# Mutating a nanobody against a Streptomyces integrase

The target was a site-specific integrase from Streptomyces, possibly just one domain of this DNA-recombining enzyme. The binder was a 116-residue nanobody, numbered sequentially along its chain rather than by an antibody scheme.

Target sequence: MLQGDAPERDLAAFVLPELGRLQDTGDQWAPYQLLDQDGVVVDPVRVFFAELQAEDKPASTVRSYGMDLLRWWRFLWALNIEWNRATRTDARDFIRWMQIANKPQRLH

Starting nanobody: EVQLVESGGGLVQAGGSLRLSCAASGSIAEVYAMGWYRQAPGKQRVVVASINADDDTDYSNSVKGRFTISRDNAKNTVYLQMNSLKPEDTAVYYCWLFDFNLRLYWGQGTQVTVSS

Here is the predicted structure of the unmutated complex.
């Protein structure tokens, strides 16, 4: 297949869907939770957040990783990839996408 | 199965330095984040440093400017350079690893003791 072989994704044009959210819980012991597209807590992320307790800024550490994982969740959903079946290529594409998306945007 | 093995702990005088290493072995998915917890006697385990796949780092305020986390992605290895050590840094230090299949792994820990 000339054009159907696993072509590189156009990461610069890739736009994530706005589903799911990172919810502030108001609980210092579990300050954030990641909700999927159905409003359900993503349990393996909840387990990870429980291990990210920082001494004097617990919420800021959890929030930073939470934003990355929300984007990862949206990336998987947009590509129809199950969260526990992502490949090394999928993860590396996402890392490249994050580097592109972190560039400042300017109005012209 | 994945195993995390820490090394580099020990006894050091205040003001001294140690370098911790943690290597992951086994079949592992692409790594998103690695880091270090510590647990002092009678206290809860807390994260002191972390690094993600973009080499973005995060530190607790108590170690900023003294500790430096780094990684070798090819070896799935994370390092913690600890300078200007203080007695309050005495703890068991644990490494952790979180992959892009949302699996979290922990090491067995290495003791760091800083004498006054």
């Amino acid at each position: 297949m000339l054009q159907g072989d696993a072509p590189e994704r156009d990461l610069a044009a890739f736009v994530l869907p706005e589903l799911g959210r990172l919810q502030d819980t108001g609980d210092q012991w579990a300050p954030y939770q990641l909700l999927d597209q159905d409003g359900v807590v993503v349990d393996p992320v909840r387990v990870f957040f429980a291990e990210l307790q920082a001494e004097d800024k617990p919420a800021s550490t959890v929030r930073s990783y939470g934003m990355d994982l929300l984007r990862w969740w949206r990336f998987l959903w947009a590509l129809n990839i199950e969260w526990n079946r992502a490949t090394r290529t999928d993860a590396r594409d996402f890392i490249r996408w994050m580097q592109i998306a972190n560039k400042p945007q300017r109005l012209h | 199965e994945v195993q995390l093995v820490e090394s580099g702990g020990g006894l050091v005088q205040a003001g001294g330095s140690l370098r911790l290493s943690c290597a992951a072995s086994g079949s592992i998915a692409e790594v998103y984040a690695m880091g270090w917890y510590r647990q002092a006697p009678g206290k809860q385990r807390v994260v002191v440093a972390s690094i993600n796949a973009d080499d973005d780092t995060d530190y607790s305020n108590s170690v900023k400017g003294r500790f430096t986390i780094s990684r070798d992605n090819a070896k799935n290895t994370v390092y913690l350079q600890m300078n200007s050590l203080k007695p309050e840094d005495t703890a068991v230090y644990y490494c952790w690893l979180f992959d892009f299949n949302l699996r979290l792994y922990w090491g067995q820990g290495t003791q760091v003791t800083v004498s006054s």

The site was largely helical, with hydrophobic target residues such as F48, L69, W72 and I95 alongside the charged E51, D68 and R92. All structures and outcomes here came from prediction, and none from experiment. Each mutant was built on and compared with the incumbent, the best design so far, and every mutation refers to the binder.

## 1. F100L+L102K

There was reason to expect that F100L+L102K would make binding much weaker. In the binder's CDR3, F100 had rested against target W72, A91, F94 and I95, and L102 against target P44 and W83. The mutant could not be placed reliably. Losing a ring and adding a charge were both plausible causes.

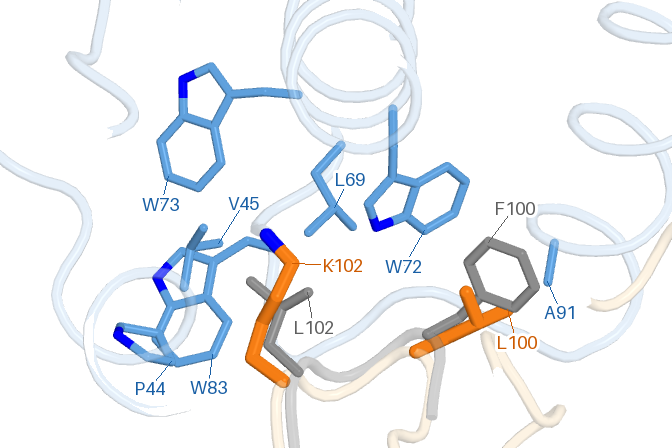
F100L+L102K overlaid on the earlier pose near target P44, W72 and W83, with old side chains gray, new ones orange and target residues blue. Each close-up shows one of several predicted models, with close polar atoms joined by dashes; the description keeps to bonds found in a majority of the models.

## 2. F100G+L102Y

With F100G+L102Y, the target was predicted to be held far more weakly. No trustworthy pose emerged. Glycine removed the side chain that had met target W72 and F94, and a ring at binder position 102 apparently could not compensate.

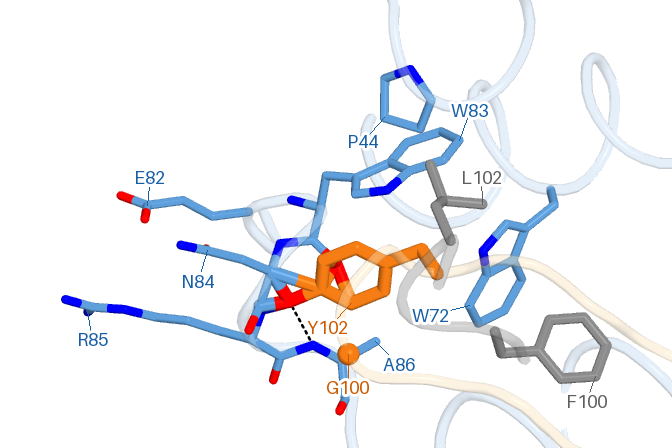
F100G+L102Y near target P44, W72 and W83.

## 3. F100Y+L102N

The binder was altered by F100Y+L102N, and its predicted grip loosened sharply. The pose was again uncertain. Both mutations brought polar groups to greasy target surfaces, where shedding water may have been costly.

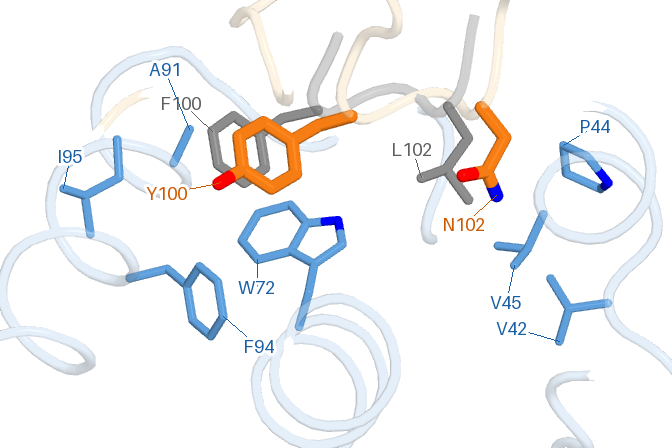
F100Y+L102N overlaid on the earlier pose near target P44, W72 and F94.

## 4. A53L+F98Y+L102F

The binder was changed by A53L+F98Y+L102F, and severe impairment of binding was predicted. Binder A53, in CDR2, had touched target I95, while binder F98, in CDR3, had lain against target F48 and L69. Every replacement was larger, so crowding was possible, but there was no dependable pose to check.

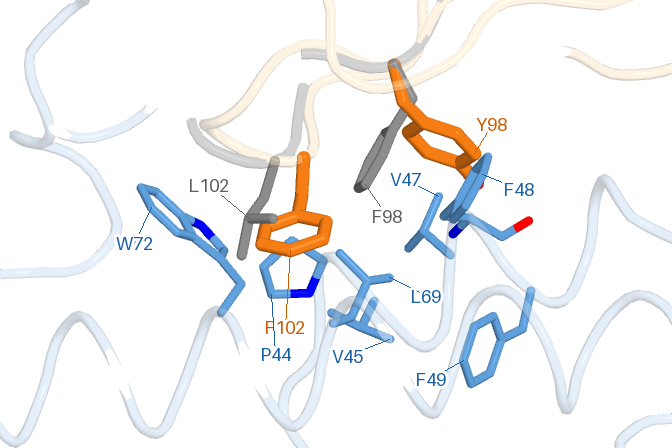
F98Y and L102F overlaid on the earlier pose near target P44, F48 and L69.

## 5. F98V

The computed outcome of F98V was a large loss of binding. This single mutation was enough to leave the placement unresolved. Valine is hydrophobic too, so the ring's reach and shape probably mattered against target F48 and L69.

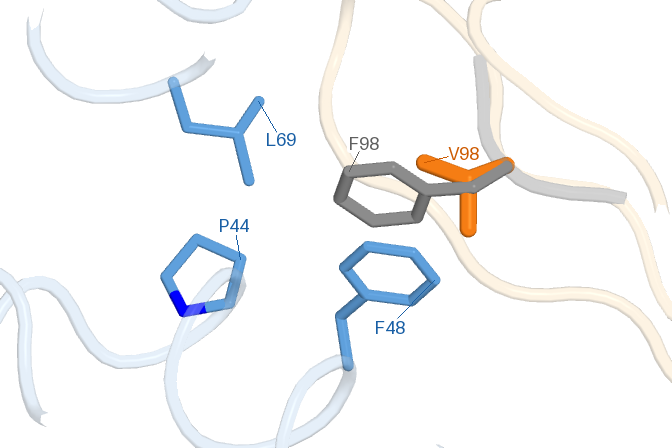
F98V overlaid on the earlier pose beside target P44, F48 and L69.

## 6. A29V+N101G

Predicted binding under A29V+N101G improved, and this mutant became the incumbent. In CDR1, V29 reached target T87, where alanine had made no lasting contact. In CDR3, G101 gave up asparagine's hydrogen bond to the target's A86 backbone and only grazed target W83. Extra packing or a freer loop may have helped, although binder A53 left target I95 and binder D54 came near the like-charged target D68.

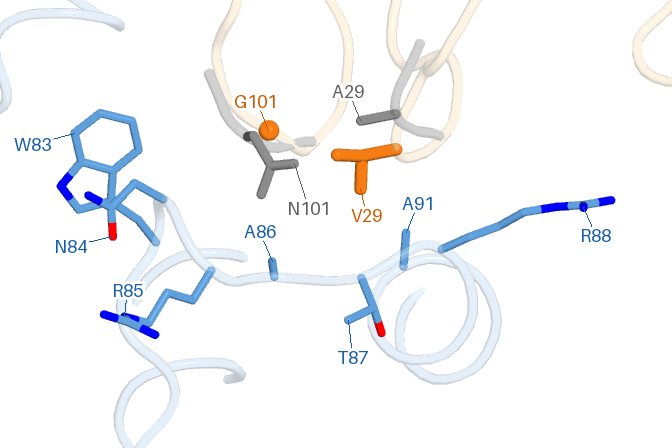
A29V+N101G near target W83, A86 and T87.

## 7. F98Y+F100Y

There was reason to expect that F98Y+F100Y would greatly weaken binding. No reliable pose was found, though each CDR3 ring gained only a hydroxyl. The hydrophobic surfaces around target F48 and W72 may have accommodated one or both poorly.

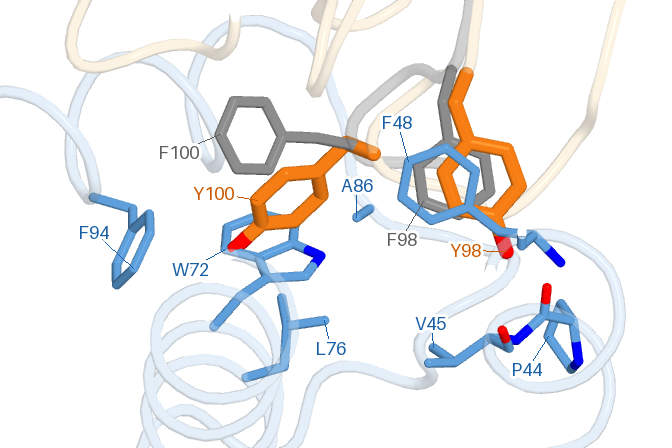
F98Y+F100Y overlaid on the earlier pose near target F48, W72 and F94.

## 8. I51H+G101L

With I51H+G101L, the target was expected to be held much more weakly. Binder I51, in CDR2, had merely brushed target Y65, as binder G101 had target W83. Such faint contacts did not explain why the mutant lacked a credible pose.

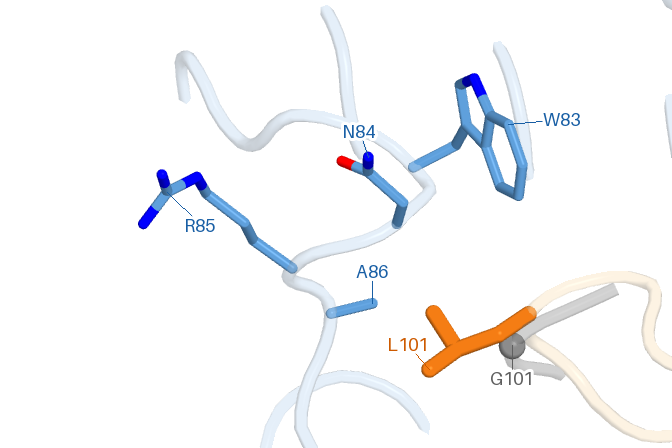
G101L overlaid on the earlier pose near target W83, N84 and A86.

## 9. D54L

The binder was altered by D54L, and its modelled grip tightened. The CDR2 aspartate had sat near target D68, whereas leucine settled against target M98. Trading repulsion for hydrophobic contact likely helped. Binder N52 also regained a hydrogen bond to target D68, though binder D56 now approached that acid. This mutant became the incumbent.

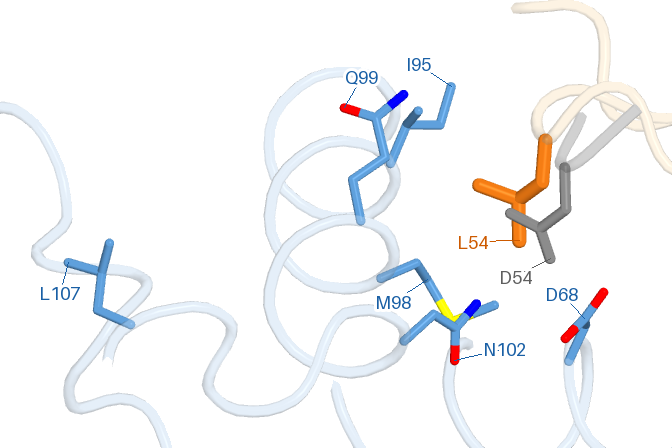
D54L near target D68, M98 and Q99.

## 10. D56E

The binder was changed by D56E, with no net effect on predicted binding. The longer CDR2 side chain still held a negative charge near target D68, presumably preserving the repulsion. Binder N61 and S62 lost backbone hydrogen bonds to the target's own D56. The incumbent stayed.

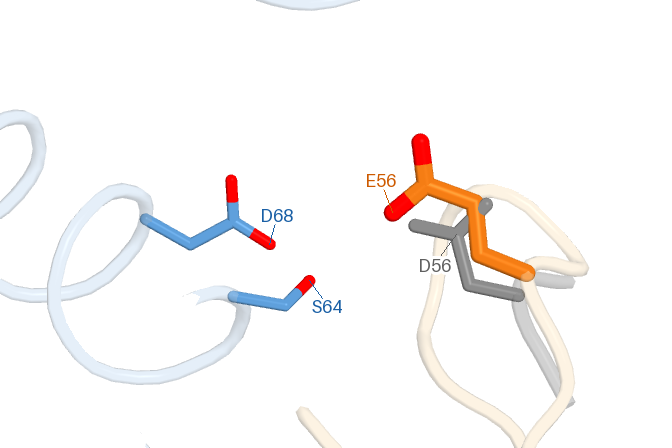
D56E beside target S64 and D68.

## 11. Y32F+W96S+R103G

The predicted outcome of Y32F+W96S+R103G was a gain in binding, making it the incumbent. In CDR1, F32 lost tyrosine's hydrogen bond to target D68 but kept touching target Y65, D68 and L69, and added F48. In CDR3, S96 gave up tryptophan's contacts with target F48 and L52, while G103 skimmed target W83, unlike the unengaged arginine.

Binder R38 gained a salt bridge to target E55, and binder D56 no longer sat near target D68. The interface seemed to have resettled, and no single mutation could be credited.

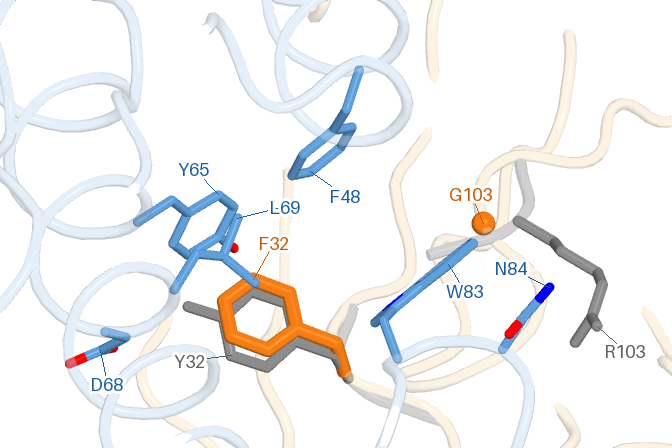
Y32F and R103G near target F48, Y65, D68 and W83.

## 12. V29W+G101M+G103Y

Computed binding under V29W+G101M+G103Y was badly impaired. Binder W29 spread from target T87 onto A86 and R88, and binder M101 pressed against target N84, but binder Y103 found no stable partner. Binder F98 and L104 lost target P44 and V47, respectively, suggesting that bulk at the edge had disturbed central packing.

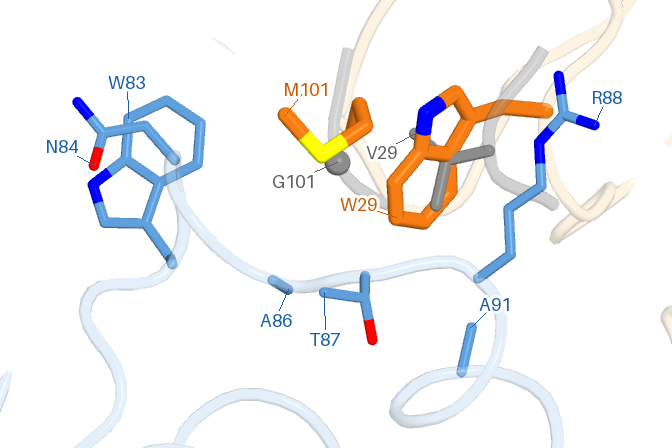
V29W and G101M near target N84, T87 and R88.

## 13. N52F

There was reason to expect that N52F would make binding far weaker. The new CDR2 ring touched target Y65, as asparagine had, but binder F32 and A33 both lost that tyrosine. The larger side chain probably displaced its neighbors.

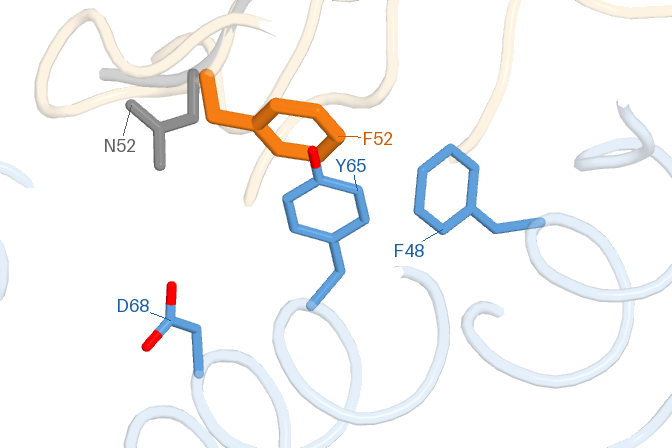
N52F near target F48, Y65 and D68.

## 14. L54I+D58K+F98G

With L54I+D58K+F98G, a much weaker hold on the target was predicted. Binder L54 had lain against target M98 and Q99, and binder D58, also in CDR2, had hydrogen-bonded to target T61. The mutant's placement was unreliable. Given F98V, removing that ring might alone have sufficed.

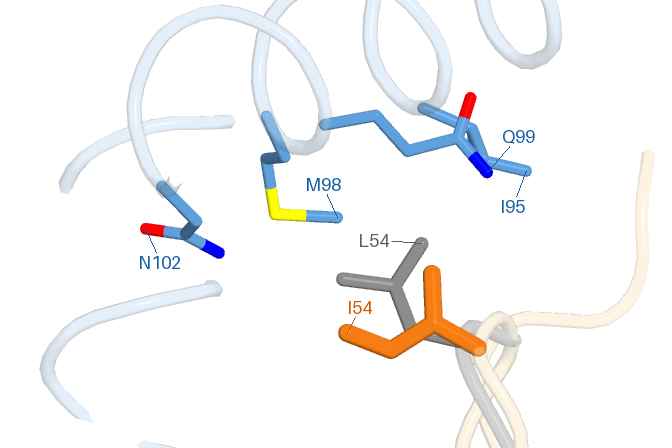
L54I overlaid on the earlier pose near target I95, M98 and Q99.

## 15. F98Y+F100W

The binder was altered by F98Y+F100W, and its predicted grip loosened. The pose shifted: binder Y98 left target P44 and L69 and hydrogen-bonded to target E55, while binder W100 added target D68, L69 and M98 but lost a backbone hydrogen bond to target W83. Binder V29, E30 and A33 all lost contacts, so accommodating the larger rings apparently cost CDR1 its fit.

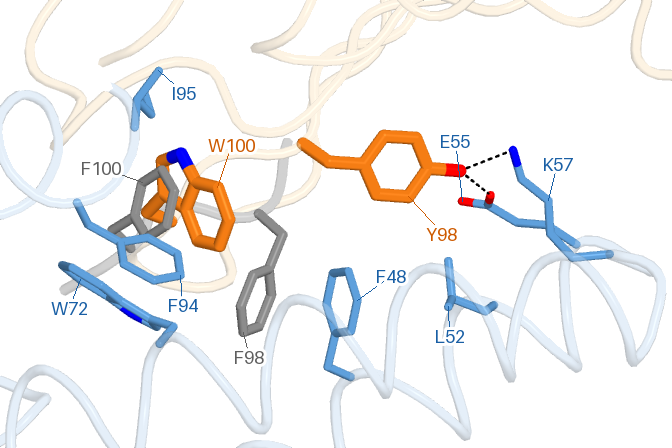
F98Y+F100W near target F48, E55, W72 and F94.

## 16. V29A+S96W

The binder was changed by V29A+S96W, restoring two starting residues, and impaired binding was predicted. Binder W96 recovered target F48 and L52, but binder A29 lost target T87. Salt bridges from binder E30 to target R92 and binder R38 to target E55 also disappeared, perhaps outweighing the recovered packing.

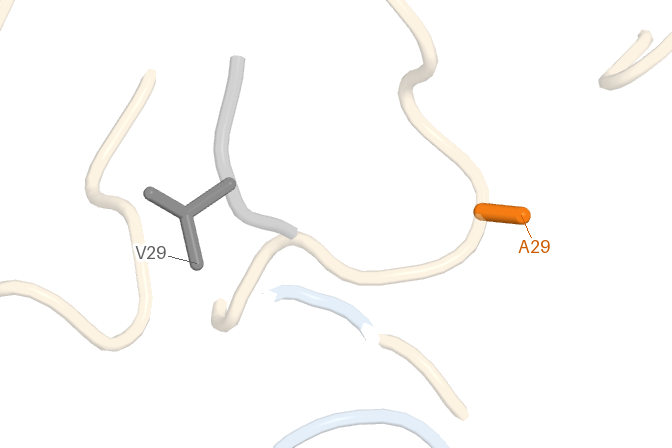
V29A, with the old binder overlaid on the new pose and no target residue near enough to draw.

## 17. S50V+F98W+L102T

The modelled outcome of S50V+F98W+L102T was a large loss of binding. In CDR2, V50 still touched target Y65 but lacked serine's hydrogen bond to it. Binder W98 exchanged target L69 for V47, and binder T102 lost leucine's light contact with target W83. Binder F32 and A33 also left target Y65, suggesting again that this cluster mattered.

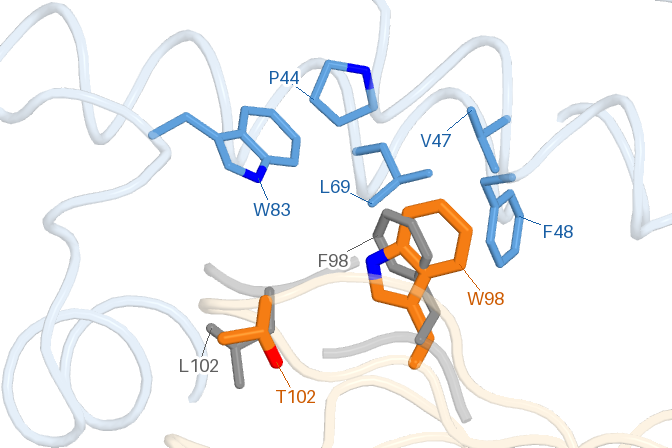
F98W and L102T near target F48, L69 and W83.

## 18. A33E+I51Y

Predicted binding under A33E+I51Y was impaired. In CDR1, E33 kept alanine's contact with target Y65 and added F48, placing a charge against aromatic rings, which may have been costly. Binder Y51 lost isoleucine's faint contact with target Y65, and binder R38 lost its salt bridge to target E55.

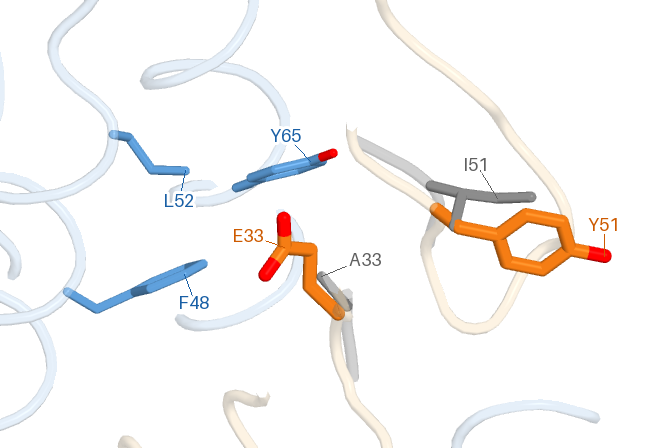
A33E+I51Y near target F48, L52 and Y65.

## 19. E30I+A33G+D58R

There was reason to expect that E30I+A33G+D58R would weaken binding greatly. Binder E30 had formed salt bridges with target R88 and R92, which isoleucine cannot make. Binder A33 had touched target Y65, and binder D58 had hydrogen-bonded to target T61. Without a dependable pose, the cause stayed open.

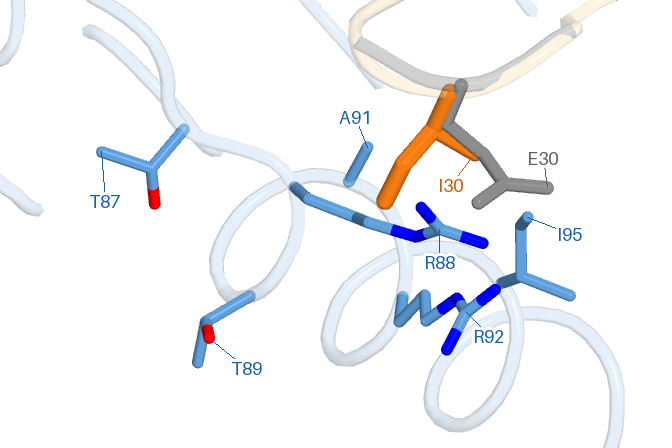
E30I overlaid on the earlier pose near target R88, R92 and I95.

## What the predictions favored

The best design was mutant 11, carrying A29V+Y32F+D54L+W96S+N101G+R103G. It had a confidently modelled interface and was predicted to bind far better than the start.

Final nanobody: EVQLVESGGGLVQAGGSLRLSCAASGSIVEVFAMGWYRQAPGKQRVVVASINALDDTDYSNSVKGRFTISRDNAKNTVYLQMNSLKPEDTAVYYCSLFDFGLGLYWGQGTQVTVSS

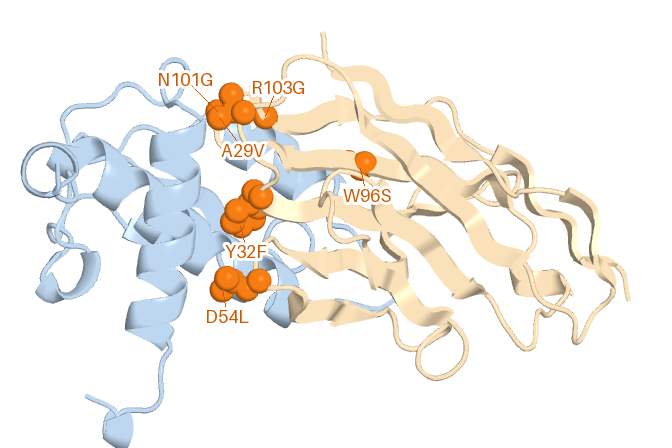
The final complex, with the target pale blue, the binder pale orange and side chains differing from the start as orange spheres.

The predictions favored phenylalanine at binder position 98, against target P44, F48 and L69, and at 100, against target W72, A91, F94 and I95. Every mutant replacing either fared worse, although only position 98 was tested alone. Around target Y65, they favored the binder's F32 with compact neighbors A33, S50 and N52. At binder position 54, leucine against target M98 was preferred to an acid near target D68.

The favored design also kept complementary charges, with binder E30 facing target R88 and R92, and framework R38 and R45 facing target E55 and E51. Binder V29, S96, G101 and G103 were supported only in combinations. The changes to avoid, on these predictions, were removing or enlarging the CDR3 phenylalanine side chains and crowding target Y65, since bulk that added local contacts often cost others elsewhere.